User: The target is a bacterial NlpC/P60 domain-containing protein: MGGMLLIVMWCVTGAGCVPRTTRTPQRDALVEEIRRFKGTPYLYGGSTPKGTDCSGFTMTVLKRFGVKLPHSASKQFKMGRSVSRRNLKMGDLVFFRRGRKGSINHVGIYLWDGKMVHASSSRGVIVVKWEGNIYYEHRYAGARRIIDF

The starting minibinder is: GHASSWTAASNRRERRLEAMIERLLYRLKEAKRRGTGRSAAEARRLERQIDALYDRLERLENKHKQA

This is the structural model for those sequences.
Amino acid sequence: MGGMLLIVMWCVTGAGCVPRTTRTPQRDALVEEIRRFKGTPYLYGGSTPKGTDCSGFTMTVLKRFGVKLPHSASKQFKMGRSVSRRNLKMGDLVFFRRGRKGSINHVGIYLWDGKMVHASSSRGVIVVKWEGNIYYEHRYAGARRIIDF
Amino acid sequence: GHASSWTAASNRRERRLEAMIERLLYRLKEAKRRGTGRSAAEARRLERQIDALYDRLERLENKHKQA
């Protein structure tokens, strides 16, 4: 294979490819780990590509990068440092409540352009454009940066 | 996966509830934008309806704990 240059675009189904201005080997590895969960159904208490819940997904993905997260969205919300909406970066955890009020019951991984990947109870592991979407905006509780990608 | 027919029906019901909540949230946003006394009463009624739908959605999501 000497002399052949392979240019690989690191892409997430439903999100597009990693923006060139933010691409790093660590971010490429994050995308690769997320892609292992393509098509994974929702399974309460699960944390593998055979079945996962929302916090099991974030826990397992970040484990590849040396991060130990509890299998609980509400406990994950208390870790790392708070991140404002305008400072969201790829790999930040984004959290949601049941409705406008209530406890934290959902978590996803921020990607780019207002998109996240998460394990949806009705759809499994998918990418959604959550910023500007009234359902997710109504539920949005905040973000945490556990590790800087 | 397994029991895909039953799981698919449950997933469709959850998605329908999410769509209903989304629709009511648009109505709530509009009622709050108008800012009148009548629209304030409508907003409170919509908030109660939305809360009830979130409760139904939570009950459906909790069935995953029993599967």
């Amino acid at each position: 294979m000497g002399g052949m240059l392979l240019i690989v675009m690191w892409c997430v189904t439903g999100a597009g490819c990693v923006p060139r201005t933010t691409r790093t080997p660590q971010r490429d590895a994050l995308v690769e780990e997320i892609r292992r969960f393509k098509g994974t159904p929702y399974l309460y208490g699960g944390s593998t590509p055979k079945g996962t819940d929302c916090s099991g997904f974030t826990m397992t993905v970040l484990k590849r990068f040396g991060v130990k997260l509890p299998h609980s969205a509400s406990k994950q919300f208390k870790m790392g440092r708070s991140v404002s909406r305008r400072n969201l970066k790829m790999g930040d955890l984004v959290f949601f409540r049941r409705g406008r009020k209530g406890s934290i019951n959902h978590v996803g991984i921020y990607l780019w352009d207002g998109k996240m990947v998460h394990a949806s109870s009705s759809r499994g592991v998918i990418v959604v454009k959550w910023e500007g979407n009234i359902y997710y905006e109504h539920r949005y509780a905040g973000a945490r940066r556990i590790i800087d990608f | 996966g397994h029991a895909s027919s039953w799981t698919a029906a449950s997933n469709r019901r959850e998605r329908r509830l999410e769509a209903m909540i989304e629709r009511l949230l648009y109505r709530l946003k509009e009622a709050k934008r108008r800012g009148t006394g009548r629209s304030a009463a409508e907003a409170r009624r919509l908030e109660r309806q939305i809360d009830a739908l979130y409760d139904r959605l939570e009950r459906l999501e909790n069935k995953h704990k029993q599967a």

Where do they meet?

Reply: Two binder helices cover the target's helical Ile134, Tyr135, His138 and Arg139, strand residues Asn105 and Arg123, and loop residues Tyr44, Arg98, Gly99, Ser121 and Ser122. All structures and binding outcomes here are computed, not measured. Each variant is compared with the template, the best design so far.

User: Would Leu25Lys + Glu61Asp be a gain or a loss for binding?

Reply: A large predicted loss. In the template, Leu25 packs against target Ile134 and His138, while Glu61 pairs with Arg98 and hydrogen-bonds to Ser121. The variant has no reliable pose. Either the charge on a greasy patch or the shorter acid could be responsible.

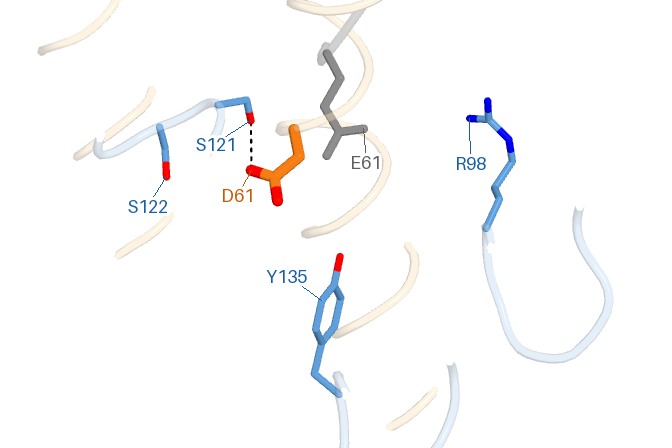
Glu61Asp near target Arg98, Ser121, Ser122 and Tyr135, with the old side chain gray, the new orange and the target blue. Here and below, any dashes link polar atoms that lie close in one sampled model; a bond that most other predictions lack is treated as absent in the text.

User: Is binding enhanced by His64Trp + Lys65Phe?

Reply: No, it is predicted to be greatly diminished. His64 touches target Tyr42 and hydrogen-bonds to the Ser121 backbone, and Lys65 lies against Tyr44. With two bulky aromatics there, perhaps too large for this edge, the binder finds no convincing placement.

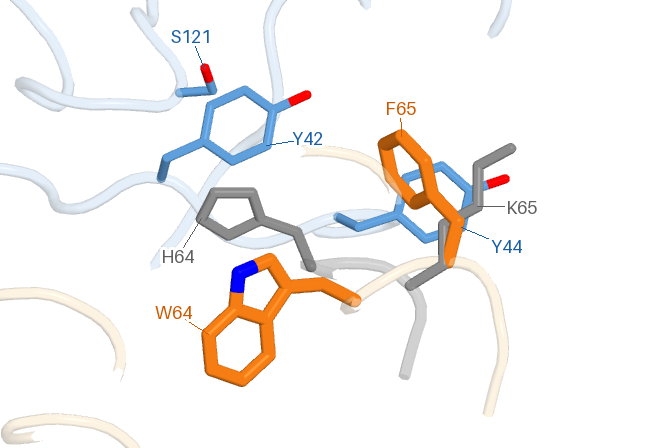
His64Trp + Lys65Phe overlaid on the template's pose, near target Tyr42, Tyr44 and Ser121.

User: Up, down or flat after Tyr54Phe?

Reply: Up, by prediction, making this the template. The ring still nestles among target Arg98, Gly99, Tyr135, His138 and Arg139. Its hydrogen bond to His138 goes, while binder Asp55 gains a salt bridge to Arg98. The ring seems to matter more than the hydroxyl.

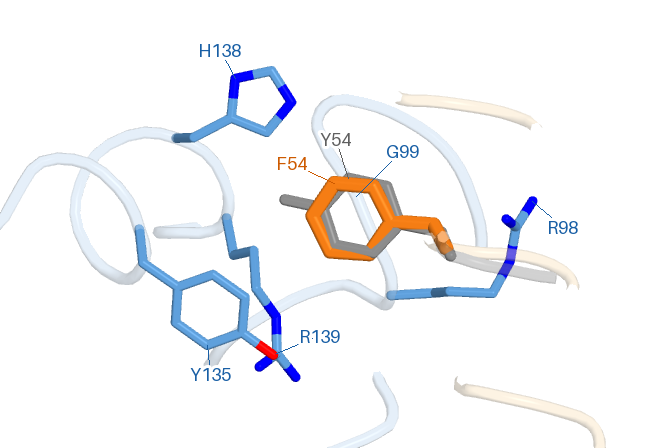
Tyr54Phe among target Arg98, Gly99, Tyr135, His138 and Arg139.

User: Is binding preserved, improved or reduced following Glu14Asp?

Reply: Sharply reduced, in the prediction. Glu14 hydrogen-bonds to target Ser121 and the Ser122 backbone. Aspartate, one carbon shorter, only grazes them, and binder His64 loses contact with Tyr42. Reach appears essential.

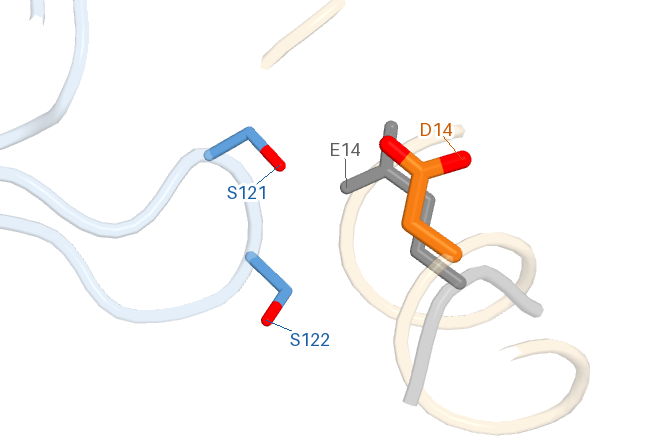
Glu14Asp beside target Ser121 and Ser122.

User: Is Ile21Leu a gain or a loss?

Reply: A predicted loss. Both side chains rest on target Tyr135, and binder Glu22 even adds a hydrogen bond to Asn133. The contacts don't explain the drop.

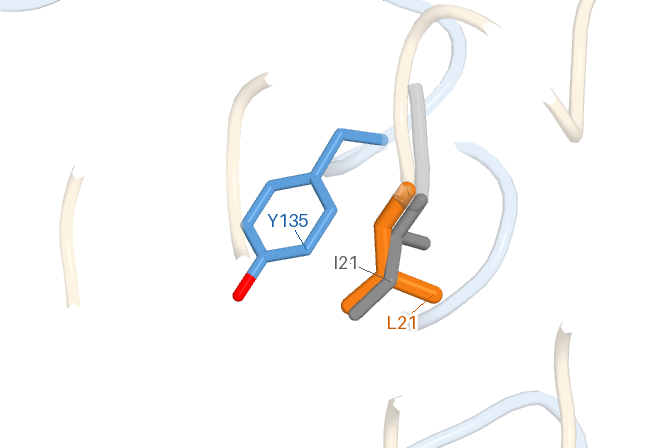
Ile21Leu against target Tyr135.

User: Does Glu22Leu + Leu25Ser enhance binding?

Reply: No, predicted binding is much diminished, and the pose changes. Position 22 moves from target Ile134 to Tyr135 and Tyr136. Ser25 hydrogen-bonds to Asn133 instead of covering Ile134 and His138. Losing leucine may release a hydrophobic anchor, though the two changes can't be separated.

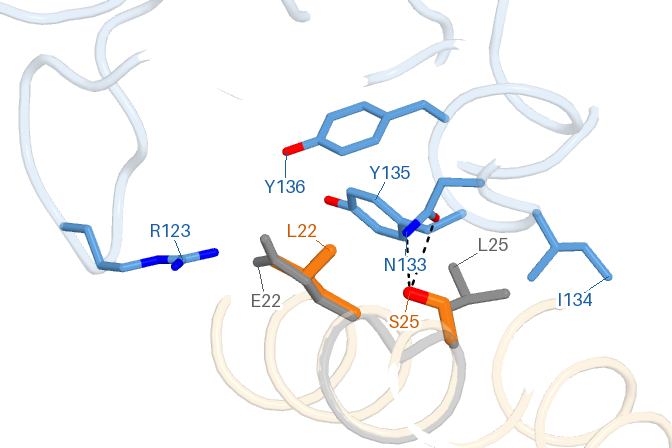
Glu22Leu + Leu25Ser, with the old binder overlaid on the new pose, near target Arg123, Asn133, Ile134, Tyr135 and Tyr136.

User: Up, down or flat after Asp51Thr?

Reply: Far down, as modelled, with no dependable pose. Asp51 only brushes target Arg98, so contacts explain little. Its charge may complement that arginine, or threonine may suit the helix poorly.

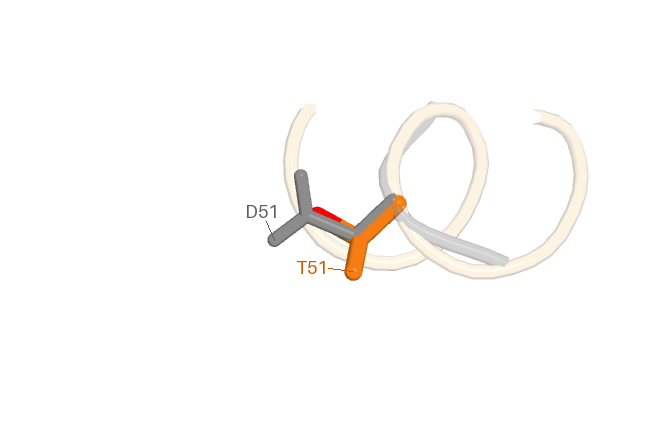
Asp51Thr overlaid on the template's pose, with no target residue close enough to draw.

User: Does Tyr26Asn preserve, improve or reduce binding?

Reply: Predicted binding is preserved, and the template stays. Asparagine leans on target Ile134 as tyrosine does, suggesting that a large ring is unnecessary here.

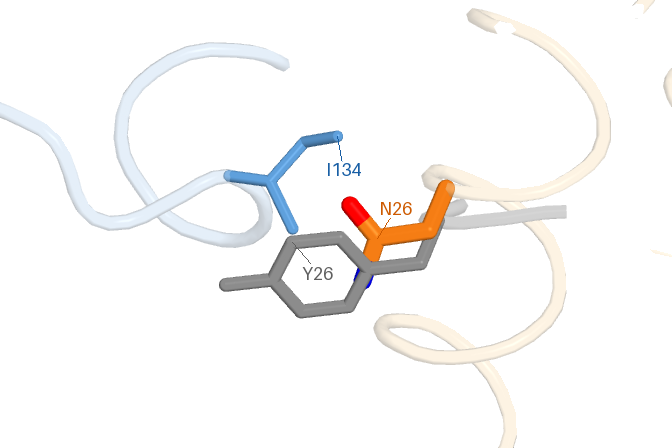
Tyr26Asn beside target Ile134.

User: Would Phe54His be a gain or a loss?

Reply: A large computed loss. Histidine keeps the contacts with target Arg98, Gly99 and Arg139 but loses Tyr135 and His138. Its smaller, more polar ring probably fails to fill a pocket that phenylalanine and tyrosine both span.

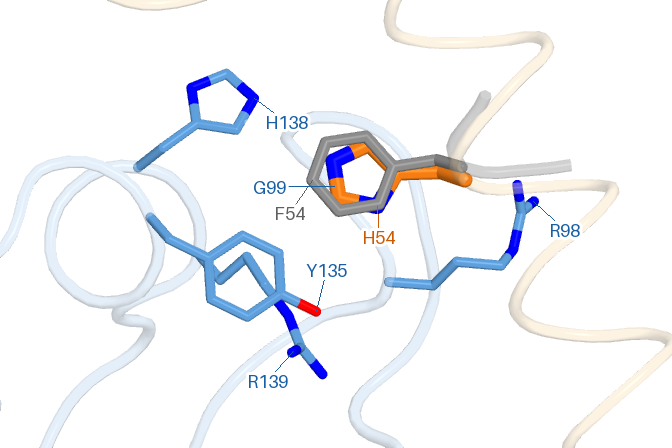
Phe54His among target Arg98, Gly99, Tyr135, His138 and Arg139.

User: Is binding enhanced by Leu25Gln?

Reply: No, it is expected to be greatly diminished. Leucine's packing against target Ile134 and His138 gives way to an uncertain pose. This change stands alone, and together with the lysine and serine variants it suggests that the patch needs a nonpolar partner.

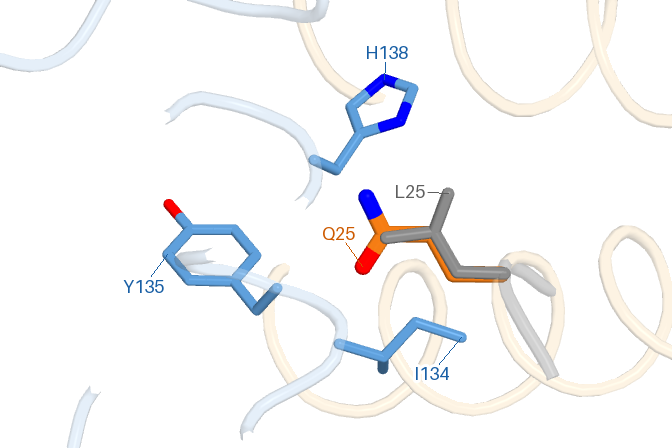
Leu25Gln overlaid on the template's pose, near target Ile134, Tyr135 and His138.

User: Up, down or flat after His64Lys?

Reply: Up, in the model, and the change joins the template. His64 at this stage rests on target Tyr42, whereas lysine hydrogen-bonds to the Ser121 backbone. The starting histidine also makes that bond, but a long, flexible donor may reach it more comfortably.

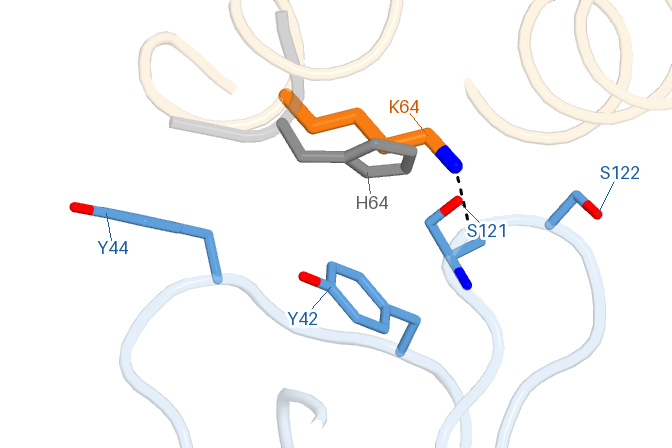
His64Lys near target Tyr42, Tyr44, Ser121 and Ser122.

User: Is binding preserved, improved or reduced following Glu22Thr + Tyr26His?

Reply: Improved, by prediction, and both changes carry forward. Glu22 packs against target Ile134, while threonine only skims Ile134 and Tyr135. His26 keeps tyrosine's contact with Ile134. Removing a charge beside that hydrophobic residue might help, but neither change can be credited alone.

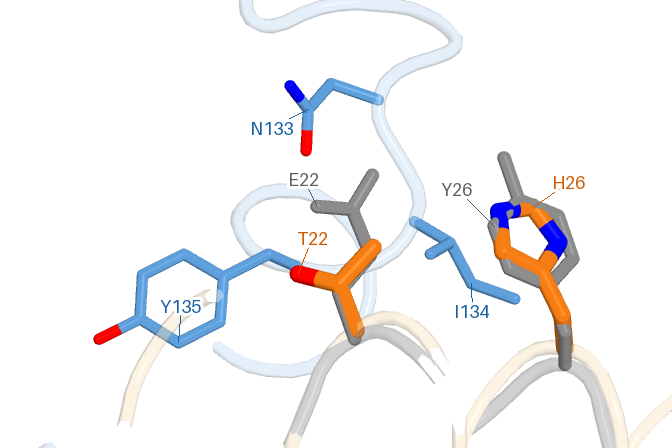
Glu22Thr + Tyr26His near target Asn133, Ile134 and Tyr135.

User: Is Arg15Ile a gain or a loss?

Reply: Neither, as predicted, so arginine stays. Arg15 hydrogen-bonds to the target's Ser122 backbone but lies against the similarly charged Arg123. Isoleucine simply packs against both. Losing the bond and relieving the repulsion may cancel out.

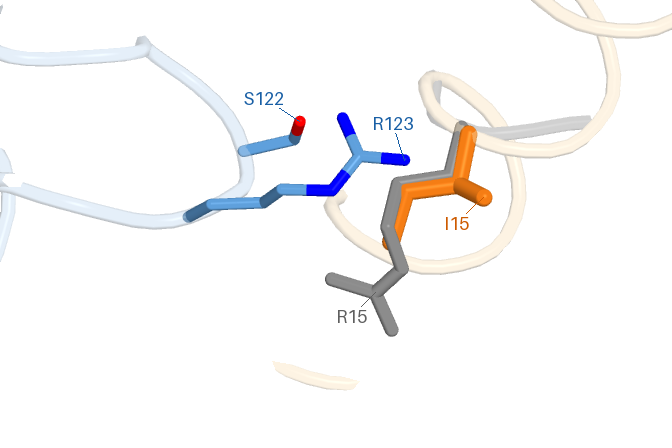
Arg15Ile beside target Ser122 and Arg123.

User: Does Glu61Gln enhance binding?

Reply: No, predicted binding is essentially unaltered, and the template stands. Glu61 now makes only glancing contact with target Asn105 and Ser121. Glutamine hydrogen-bonds to Ser121, and binder Glu14 adds packing there, without evident benefit. The charge at 61 seems dispensable in this template.

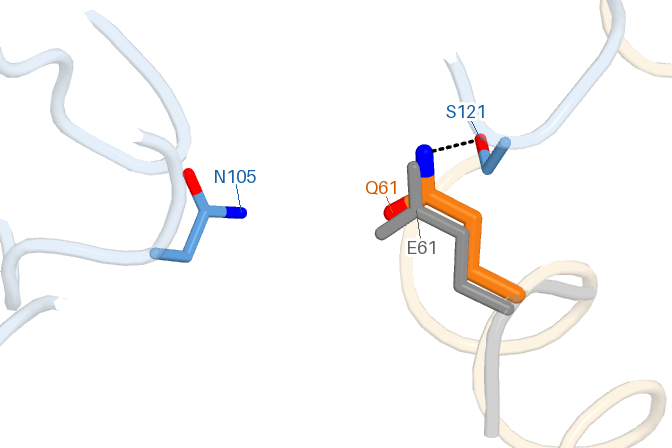
Glu61Gln near target Asn105 and Ser121.

User: Up, down or flat after Asp55Ser?

Reply: Flat, as computed, so aspartate remains. Its earlier salt bridge to target Arg98 doesn't persist in this template, and neither side chain has a lasting target contact.

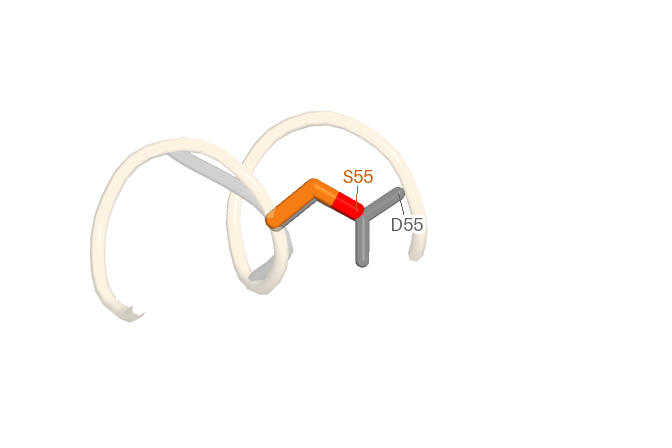
Asp55Ser, with no target residue close enough to draw.

User: Does Ala52Arg preserve, improve or reduce binding?

Reply: Binding is predicted to be preserved, and alanine stays. Neither residue consistently touches the target, which probably explains why the added size and charge make little difference.

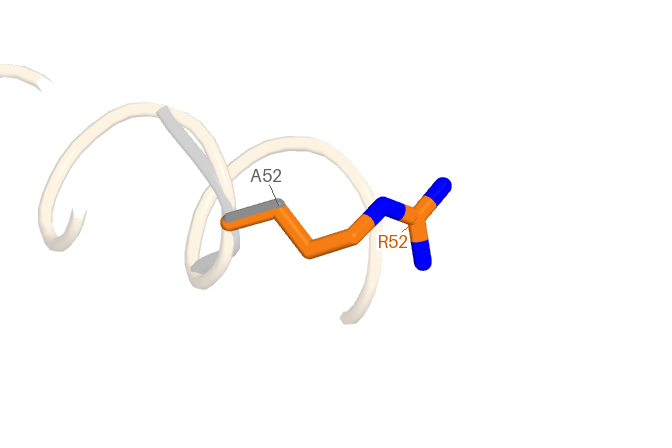
Ala52Arg, with no target residue near enough to show.

User: Which design is best overall?

Reply: The one carrying Glu22Thr + Tyr26His + Tyr54Phe + His64Lys: GHASSWTAASNRRERRLEAMITRLLHRLKEAKRRGTGRSAAEARRLERQIDALFDRLERLENKKKQA

It is predicted to bind far better than the start, with a confidently modelled interface. That interface also has salt bridges from binder Glu18 to target Arg123 and from binder Glu58 to target Arg98.

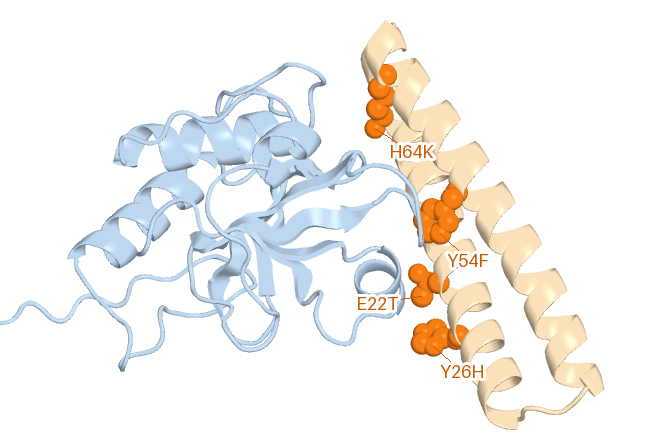
The final complex, with the target pale blue, the binder pale orange and the changed side chains as orange spheres.

User: What does this target want from a binder?

Reply: The predictions favor a hydrophobic center: Phe54 in the pocket between target Arg98 and Tyr135, Leu25 over Ile134 and His138, and Ile21 on Tyr135. Around it, they favor polar side chains long enough to reach the target's Ser121 loop, namely Glu14 and Lys64. Thr22 and His26 are favored as a pair, and Asp51 is worth keeping despite its faint contact. Binder positions 15, 52, 55 and 61 tolerate the single changes tried.

The predictions disfavor polar residues at 25, histidine at 54, leucine at 21, a shorter acid at 14, threonine at 51, and paired bulky aromatics at 64 and 65.